The target is a bacterial HNH endonuclease.

Target sequence: MAAWLYDKYPYIKSYLDKPKSLEELQRNVGKLEKGYEVHHIVEQTSAERDGYSREDIDAPDNLVRIPTLKHWEITGWYMAPRKDYSGLSPREYLRGKSWDVRRKVGLDALRKFEVLKP

Starting nanobody, numbered sequentially along the chain: QVQLQESGGGSVQAGGSLTLSCAASGYTYRAYFMGWFRQAPGKENEGVAAIFIRAGVTTYADSVKGRFTISRDNAKDTVYLRMNSLKPEDTAIYYCASVWTSVVTGEKSYYWGQGTQVTVSS

Folding the sequences together gives this model.
């Protein structure tokens, strides 16, 4: 693959990243790089809907930098009905749940999609 | 080695429709990801639509939601992008891309097509 083609494929290149530690993913939040974007461990749409503060949702402990296409993939996962959630989407399953439950689901998703180390 | 070949590009008047195809050849193993990206003159590559095999979902850029539909024919290893209600700002070179896992080694590889031009005139 020619090097100039890698400049056109940053999203595919980052999708192939090996899993990283939580510390690494969080350390990188302030670094701008094509193919990566900031992702909320506790999914912001469901948390905001249930009245969690913007301060808690956007706290550094809740942010990671992940590959853009992994963010797309996980977002889609949150929106689709799942057998593991009795036919609810993970986003609907989380309605009314505690921060800790939401965080566990978020970390499990990051592991499932090979972003976070097991 | 997998090769991807796009087709279906062309010129169309605003409001029109086109369907792009991406045929995979080589290994027949299922992809982790198959999707479409585009690059307009003077702009950066952007994701348009994707099928994520493991999550069992399709995802779209906000700018194309409701107008574009991505689908896959598993029997033919072909991915389609049906584009309706086309706008001049959809003018770009559209690239098919995929990520594959070898059934033998477990190694992941990515592949990128040569692109197909879509031009939408006012």
């Amino acid at each position: 693959m020619a090097a100039w083609l890698y400049d056109k494929y940053p999203y595919i290149k980052s999708y192939l990243d090996k899993p990283k530690s939580l510390e690494e993913l969080q350390r990188n939040v302030g670094k701008l790089e094509k193919g990566y974007e900031v992702h909320h461990i506790v999914e912001q749409t469901s948390a905001e809907r249930d009245g969690y503060s913007r301060e808690d949702i956007d706290a550094p402990d809740n942010l990671v930098r992940i590959p853009t296409l992994k963010h797309w993939e996980i977002t889609g996962w949150y929106m689709a009905p799942r057998k593991d959630y009795s036919g609810l989407s993970p986003r609907e399953y989380l309605r009314g749940k505690s921060w800790d439950v939401r965080r566990k689901v978020g970390l499990d998703a990051l592991r499932k999609f090979e972003v976070l180390k097991p | 080695q997998v090769q991807l070949q796009e087709s279906g590009g062309g010129s169309v008047q605003a409001g029109g429709s086109l369907t792009l195809s991406c045929a995979a050849s080589g290994y027949t193993y299922r992809a982790y990801f198959m999707g479409w990206f585009r690059q307009a003159p003077g702009k950066e590559n952007e994701g348009v639509a994707a099928i994520f095999i493991r999550a069992g979902v399709t995802t779209y850029a906000d700018s194309v939601k409701g107008r574009f539909t991505i689908s896959r024919d598993n029997a033919k290893d072909t991915v389609y992008l049906r584009m309706n209600s086309l706008k001049p700002e959809d003018t770009a070179i559209y690239y098919c891309a995929s990520v594959w896992t070898s059934v033998v080694t477990g190694e992941k590889s990515y592949y990128w097509g040569q692109g197909t031009q879509v031009t939408v005139s006012s």

All structures and outcomes here are computed, and none has been checked by experiment.

The starting nanobody is the first incumbent. With isoleucine in place of its Val57 and tyrosine in place of Ser109, it ranks worse, and neither mutation is kept. Position 57, in CDR2, rests on target Gly76 with either side chain, while position 109, in CDR3, makes no lasting contact. Binder Tyr110 additionally reaches target Leu5, so the contacts leave the decline unexplained.

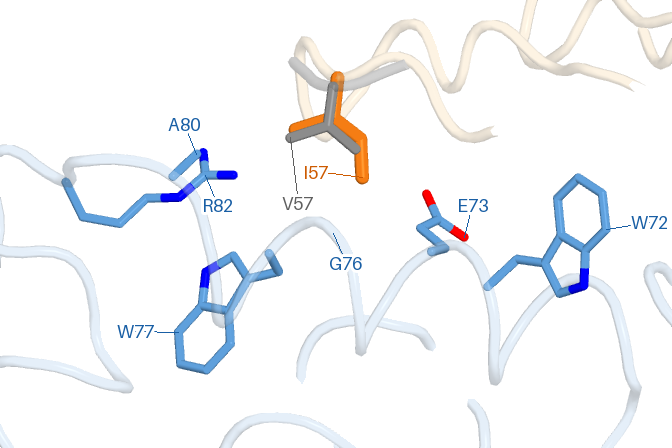
Isoleucine (orange) in place of Val57 (gray), with target residues including Trp72, Gly76 and Trp77 (blue). These views use one predicted model apiece and draw its polar contacts as dashes; the description keeps to bonds found in a majority of the models.

Aspartate in place of Arg30 and tryptophan in place of Tyr110 are computed to be favorable, and this mutant becomes the incumbent. Position 30, in CDR1, stays off the target. Trp110 keeps the tyrosine's packing against target Tyr6, Ile12 and Leu16, extends to Tyr15 and Leu69, and hydrogen-bonds to the Ile12 backbone. The larger ring plausibly covers this hydrophobic patch better, although its effect is not isolated.

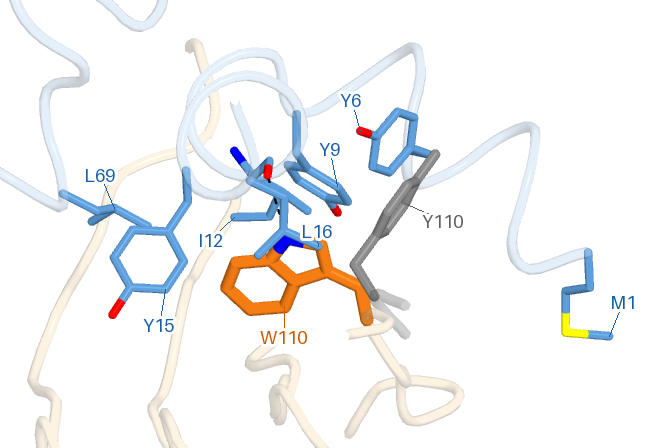
Tryptophan in place of Tyr110, with target Tyr6, Ile12, Tyr15, Leu16 and Leu69.

A mutant with leucine in place of Arg54 and glutamine in place of Ala55, both in CDR2, ranks far worse. Leu54 gives up a salt bridge to target Glu114, though it also removes a positive charge near Lys70. Gln55 retains the backbone hydrogen bond to target Arg82 and the packing on Phe113, and adds Glu73. Its extra bulk may be awkward here, but either mutation could be responsible.

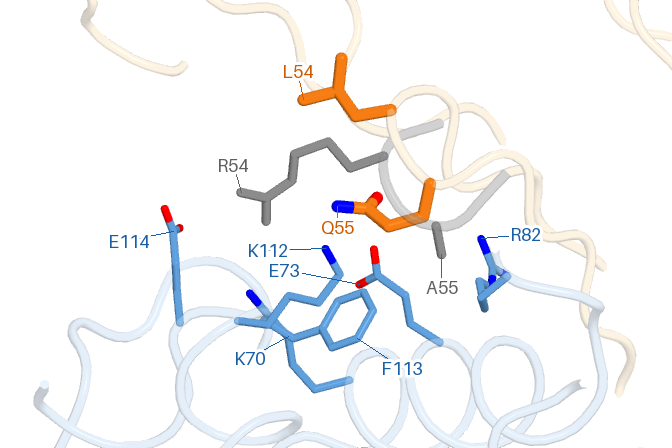
Leucine in place of Arg54 and glutamine in place of Ala55, with target Lys70, Glu73, Arg82, Phe113 and Glu114.

Lysine in place of Ala55, together with arginine in place of Thr59, is predicted to weaken binding greatly. No reliable complex is obtained. In the incumbent, Ala55 lies against target Arg82 and Phe113, and Thr59 against Trp72. Long, positive side chains may fit these sites poorly, especially beside an arginine.

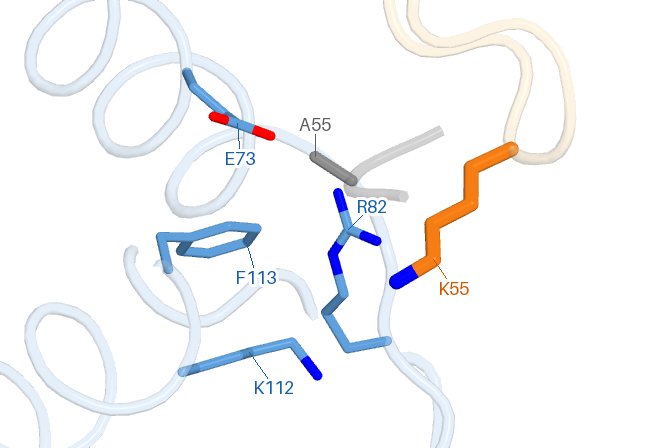
Lysine in place of Ala55, overlaid on the earlier pose, with target Glu73, Arg82 and Phe113.

With phenylalanine in place of Tyr32 and leucine in place of Ala55, the nanobody ranks far worse. Its placement on the target is uncertain. Tyr32, in CDR1, only grazes target Tyr15 and loses just a hydroxyl, so suspicion falls on position 55. Polar, charged and hydrophobic replacements there have all accompanied large declines, suggesting limited room.

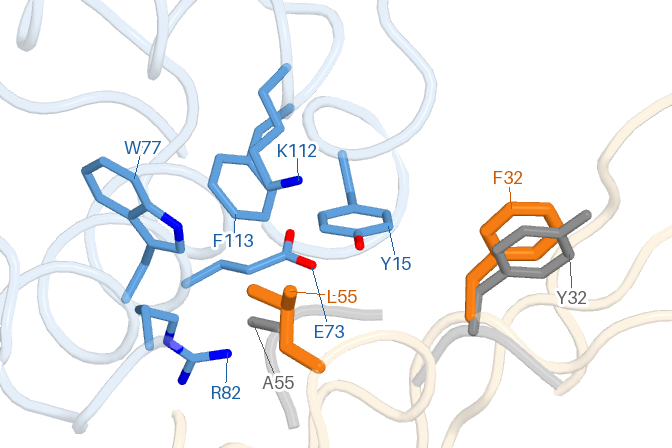
Leucine in place of Ala55 and phenylalanine in place of Tyr32, with target Tyr15, Arg82 and Phe113.

Threonine in place of Met34, serine in place of Val57 and phenylalanine in place of Trp110 are computed to be unfavorable. Position 34 stays away from the target, and Ser57 still meets target Gly76. Phe110 holds target Tyr6, Ile12 and Leu16 but lets go of Tyr15 and Leu69. Lacking the indole NH, it also loses the hydrogen bond. This reduced coverage may outweigh packing gained elsewhere.

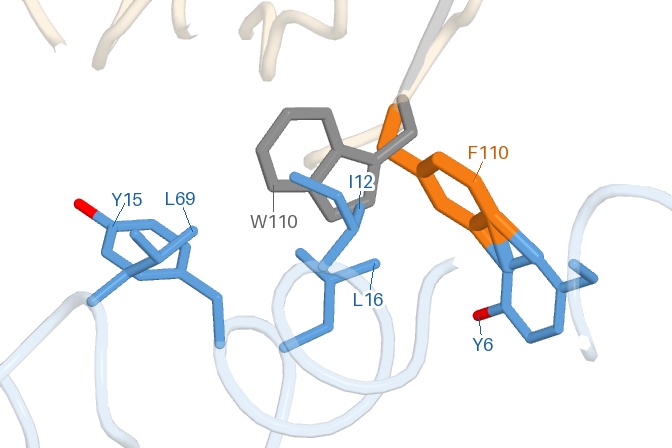
Phenylalanine in place of Trp110, with target Tyr6, Ile12, Tyr15, Leu16 and Leu69.

A mutant carrying glutamate in place of Tyr32, proline in place of Ile53 and isoleucine in place of Thr59 ranks better and takes over as the incumbent. Where the tyrosine only brushed target Tyr15, Glu32 packs against it and forms a backbone hydrogen bond, despite the like charge of target Glu114 nearby. Ile59 offers target Trp72 a more hydrophobic partner, and Pro53 may stiffen CDR2 without touching the target. Any of these could offset the loss of the salt bridge between framework Glu44 and target Lys34.

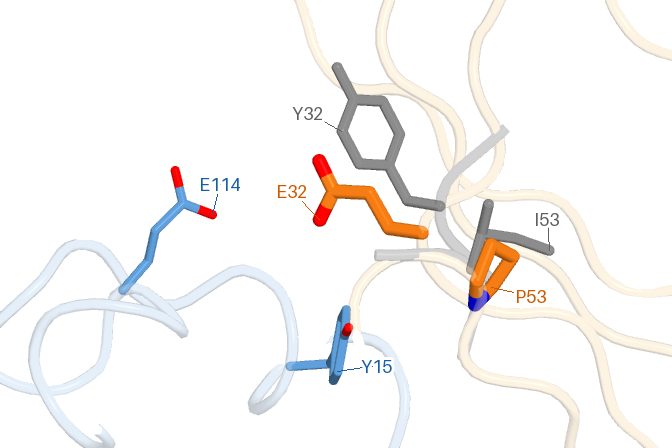
Glutamate in place of Tyr32 and proline in place of Ile53, with target Tyr15 and Glu114.

Valine in place of Ile59 and alanine in place of Lys108 are predicted to weaken binding. Val59 still sits on target Trp72. In CDR3, however, Ala108 scarcely reaches target Leu16, which the lysine packed against, and cannot replace its salt bridge to Glu114. Lysine supplies both a hydrocarbon stem and a charged tip, and their loss is a plausible cause.

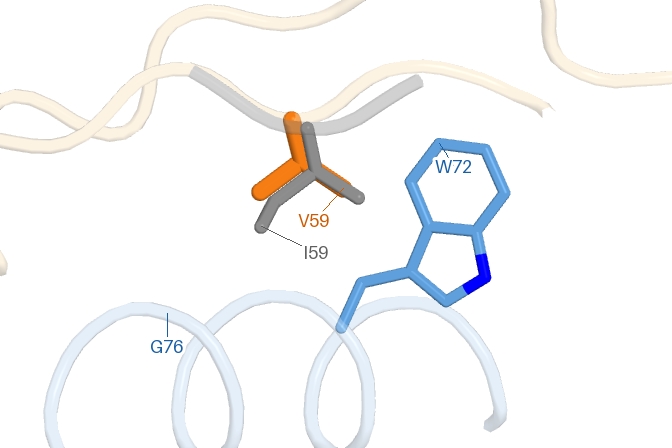
Valine in place of Ile59, with target Trp72 and Gly76.

Valine in place of Thr101 and tyrosine in place of Ser109 are computed to be favorable, and both pass into the new incumbent. Neither CDR3 position holds a steady contact before or after, although binder Glu44 regains its salt bridge to target Lys34. Any benefit is presumably indirect. Tyr109 also appeared in a mutant that ranked worse, so it is not clearly helpful by itself.

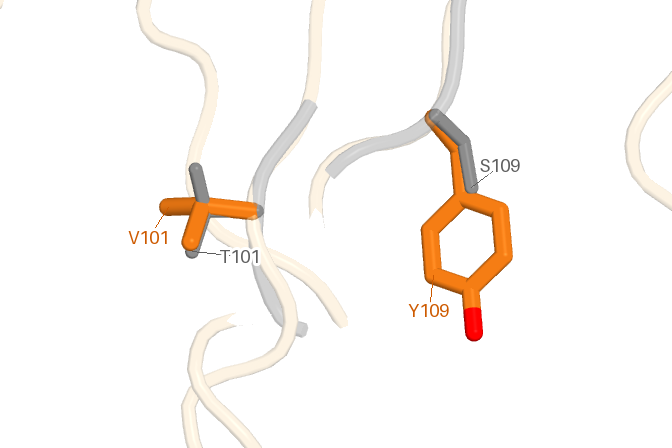
Valine in place of Thr101 and tyrosine in place of Ser109, with no target residue close enough to be drawn.

Given tyrosine in place of Phe52 and asparagine in place of Trp110, the nanobody ranks worse. Tyr52, in CDR2, preserves the packing on target Leu69, Trp72 and Glu73 and adds a hydrogen bond to the Leu69 backbone. Asn110 keeps target Ile12 and Leu16 but loses Leu5 and Tyr9, which the tryptophan covers in this incumbent. A small polar residue probably serves that hydrophobic surface poorly.

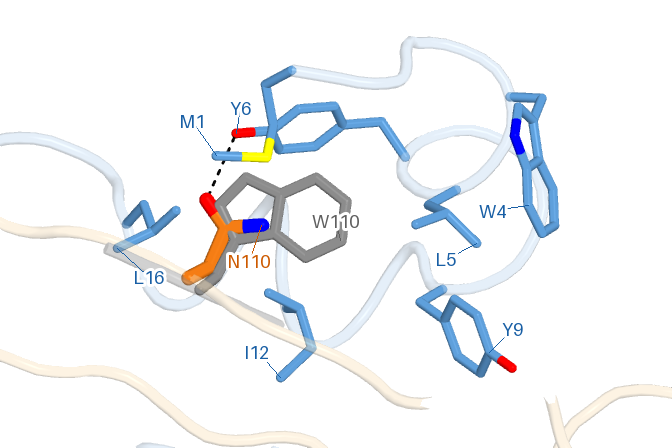
Asparagine in place of Trp110, with target Leu5, Tyr9, Ile12 and Leu16.

Leucine in place of Phe52 and threonine in place of Val57 are computed to be strongly unfavorable. Thr57 remains on target Gly76, but Leu52 touches Trp72 and Glu73 without reaching Leu69. Binder Phe33 and Val99 also lose target Ile12, which suggests that the ring at 52 helps seat the neighboring loops.

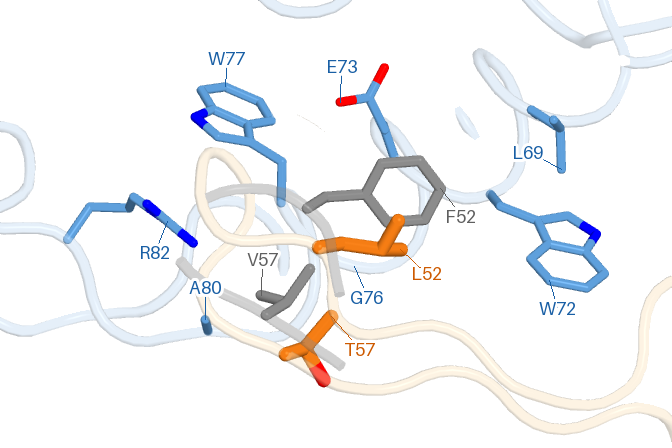
Leucine in place of Phe52 and threonine in place of Val57, with target Leu69, Trp72, Glu73 and Gly76.

The combination of tryptophan in place of Glu32, methionine in place of Val57 and tyrosine in place of Val99 ranks far worse. It yields no trustworthy binding mode. All the new side chains are larger, and Val99, in CDR3, already fits against target Ile12, Tyr15 and Leu16. Crowding around Tyr15, which Glu32 also touches, is one possibility.

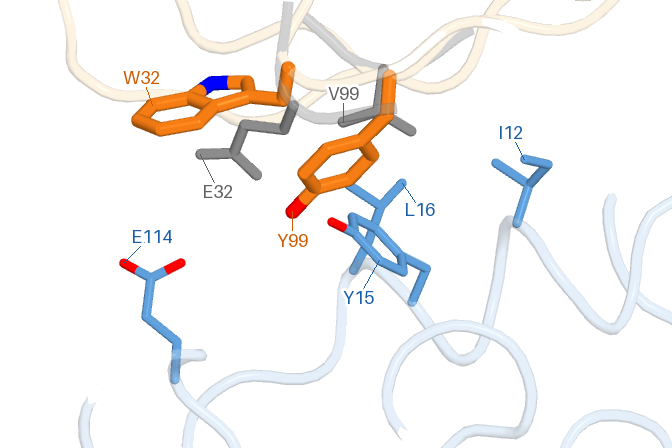
Tryptophan in place of Glu32 and tyrosine in place of Val99, overlaid on the earlier pose, with target Ile12, Tyr15 and Leu16.

Arginine in place of Glu32, serine in place of Phe52 and leucine in place of Ile59 are predicted to weaken binding sharply. The complex is too uncertain for contacts to be assigned. Serine removes the ring that lay on target Leu69, Trp72 and Glu73, a likely cost, though the charge reversal beside Tyr15 and the altered branching over Trp72 may contribute.

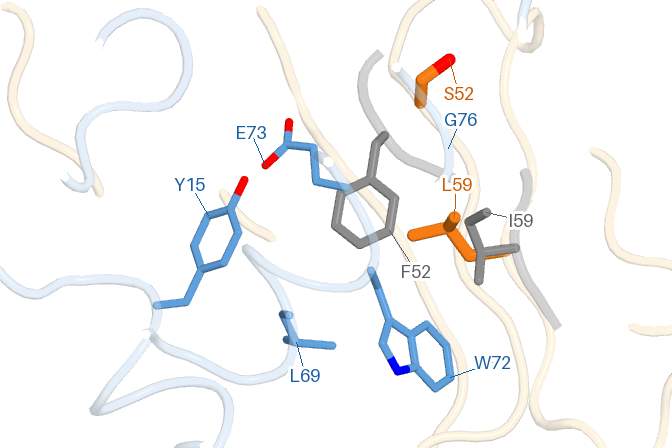
Serine in place of Phe52 and leucine in place of Ile59, overlaid on the earlier pose, with target Leu69, Trp72 and Glu73.

With glutamine in place of Glu32, glycine in place of Lys108 and phenylalanine in place of Trp110, the mutant ranks far worse. Gln32 preserves the interactions with target Tyr15 and removes the like charge near Glu114, so the damage more likely lies in CDR3. Gly108 forfeits the Glu114 salt bridge and most contact with Leu16, while Phe110 picks up target Lys13 but loses Leu5 and Tyr9.

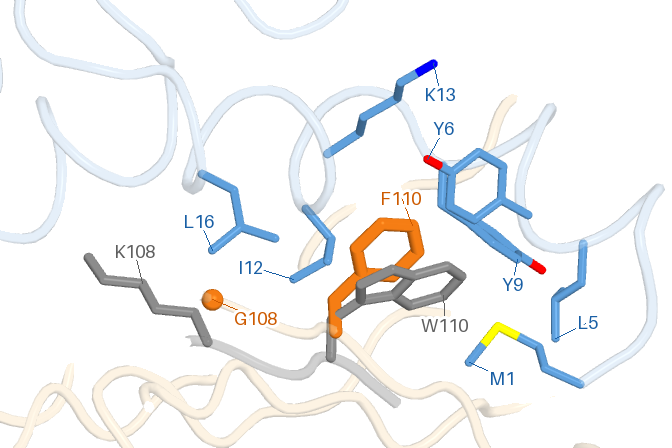
Phenylalanine in place of Trp110 and glycine in place of Lys108, with target Leu5, Tyr9, Ile12, Lys13 and Leu16.

Aspartate in place of Glu32 and methionine in place of Phe52 are computed to be highly unfavorable. No dependable pose emerges. Aspartate keeps the charge but shortens the side chain beside target Tyr15, and flexible methionine may be a poor substitute for a flat ring against Leu69 and Trp72.

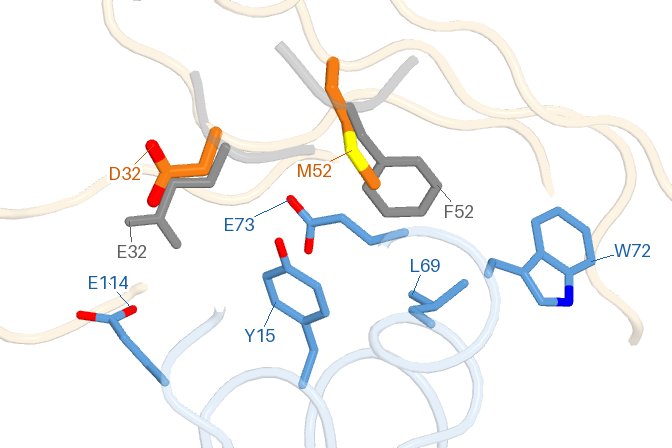
Methionine in place of Phe52 and aspartate in place of Glu32, overlaid on the earlier pose, with target Tyr15, Leu69 and Trp72.

A mutant with leucine in place of Phe52 and alanine in place of both Val57 and Ile59 ranks far worse. Ala57 stays on target Gly76, whereas Ala59 keeps Trp72 but loses Gly76. Leu52 again misses target Leu69, and binder Phe33 and Val99 again lose Ile12. The repeated pattern points toward the missing aromatic ring.

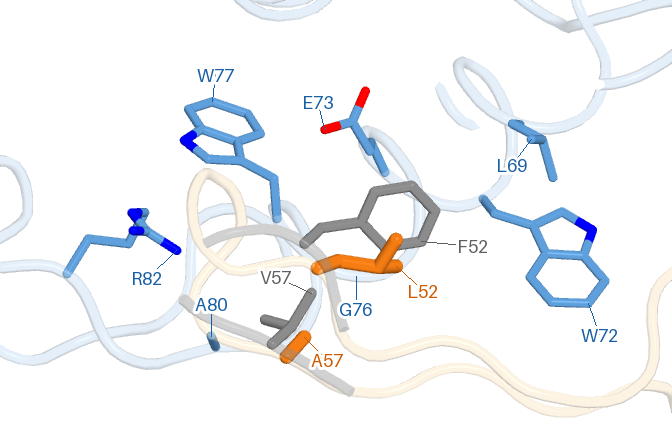
Leucine in place of Phe52 and alanine in place of Val57, with target Leu69, Trp72, Glu73 and Gly76.

Leucine in place of Phe33 and glycine in place of both Arg54 and Ile59 are computed to be about neutral, and the incumbent stays. Leu33, in CDR1, keeps target Tyr15 and Leu69 but not Ile12, and Gly59 only skims Trp72. Gly54 abandons the arginine's salt bridges to target Glu73 and Glu114, its hydrogen bond to Tyr15 and its packing on Phe113. Compensation may come from relieved repulsion near target Lys70 and from binder Phe37, Phe52 and Ala61 newly packing on Ile12, Tyr15 and Trp72, respectively. Arg54 therefore seems less essential than its contacts imply.

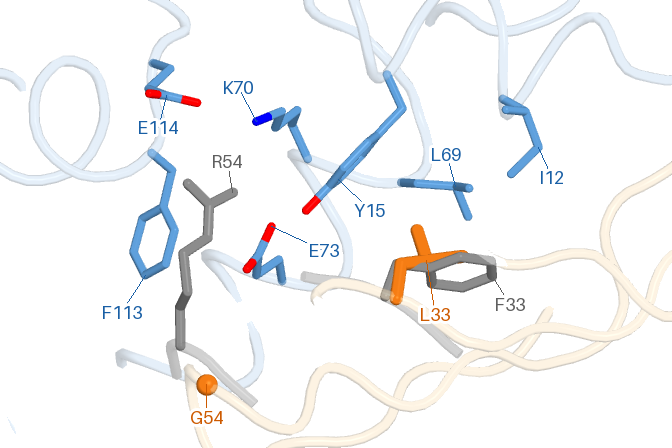
Leucine in place of Phe33 and glycine in place of Arg54, with target Ile12, Tyr15, Leu69, Glu73 and Glu114.

The best design overall carries Asp30, Glu32, Pro53, Ile59, Val101, Tyr109 and Trp110. It ranks far better than the start, and its interface is predicted with confidence.

Final sequence: QVQLQESGGGSVQAGGSLTLSCAASGYTYDAEFMGWFRQAPGKENEGVAAIFPRAGVTIYADSVKGRFTISRDNAKDTVYLRMNSLKPEDTAIYYCASVWVSVVTGEKYWYWGQGTQVTVSS

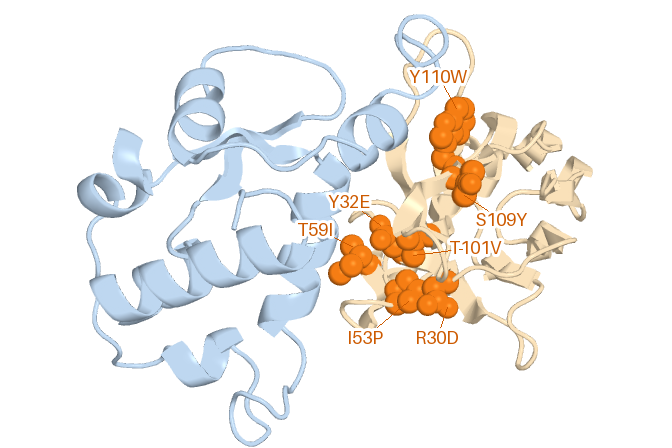
The final complex, with the target in pale blue, the binder in pale orange and side chains that differ from the start as orange spheres.

The predictions favor a binder that covers the target's hydrophobic helical surfaces, although every mutant combines mutations and single-residue preferences remain inferences. Around target Ile12, Tyr15 and Leu16, they favor tryptophan at binder position 110 and compact valine at 99, supported by framework Trp112. Lysine at 108 links target Leu16 to Glu114, and glutamate at 32 lies against Tyr15. Over target Leu69, Trp72 and Glu73, they favor an aromatic ring at binder position 52, with small alanine at 55 beside Arg82 and Phe113 and valine at 57 on Gly76. Positions 33, 54 and 59 appear more tolerant, at least when changed together. The changes to avoid are enlarging Ala55, removing the ring at 52, shrinking Trp110 and truncating Lys108.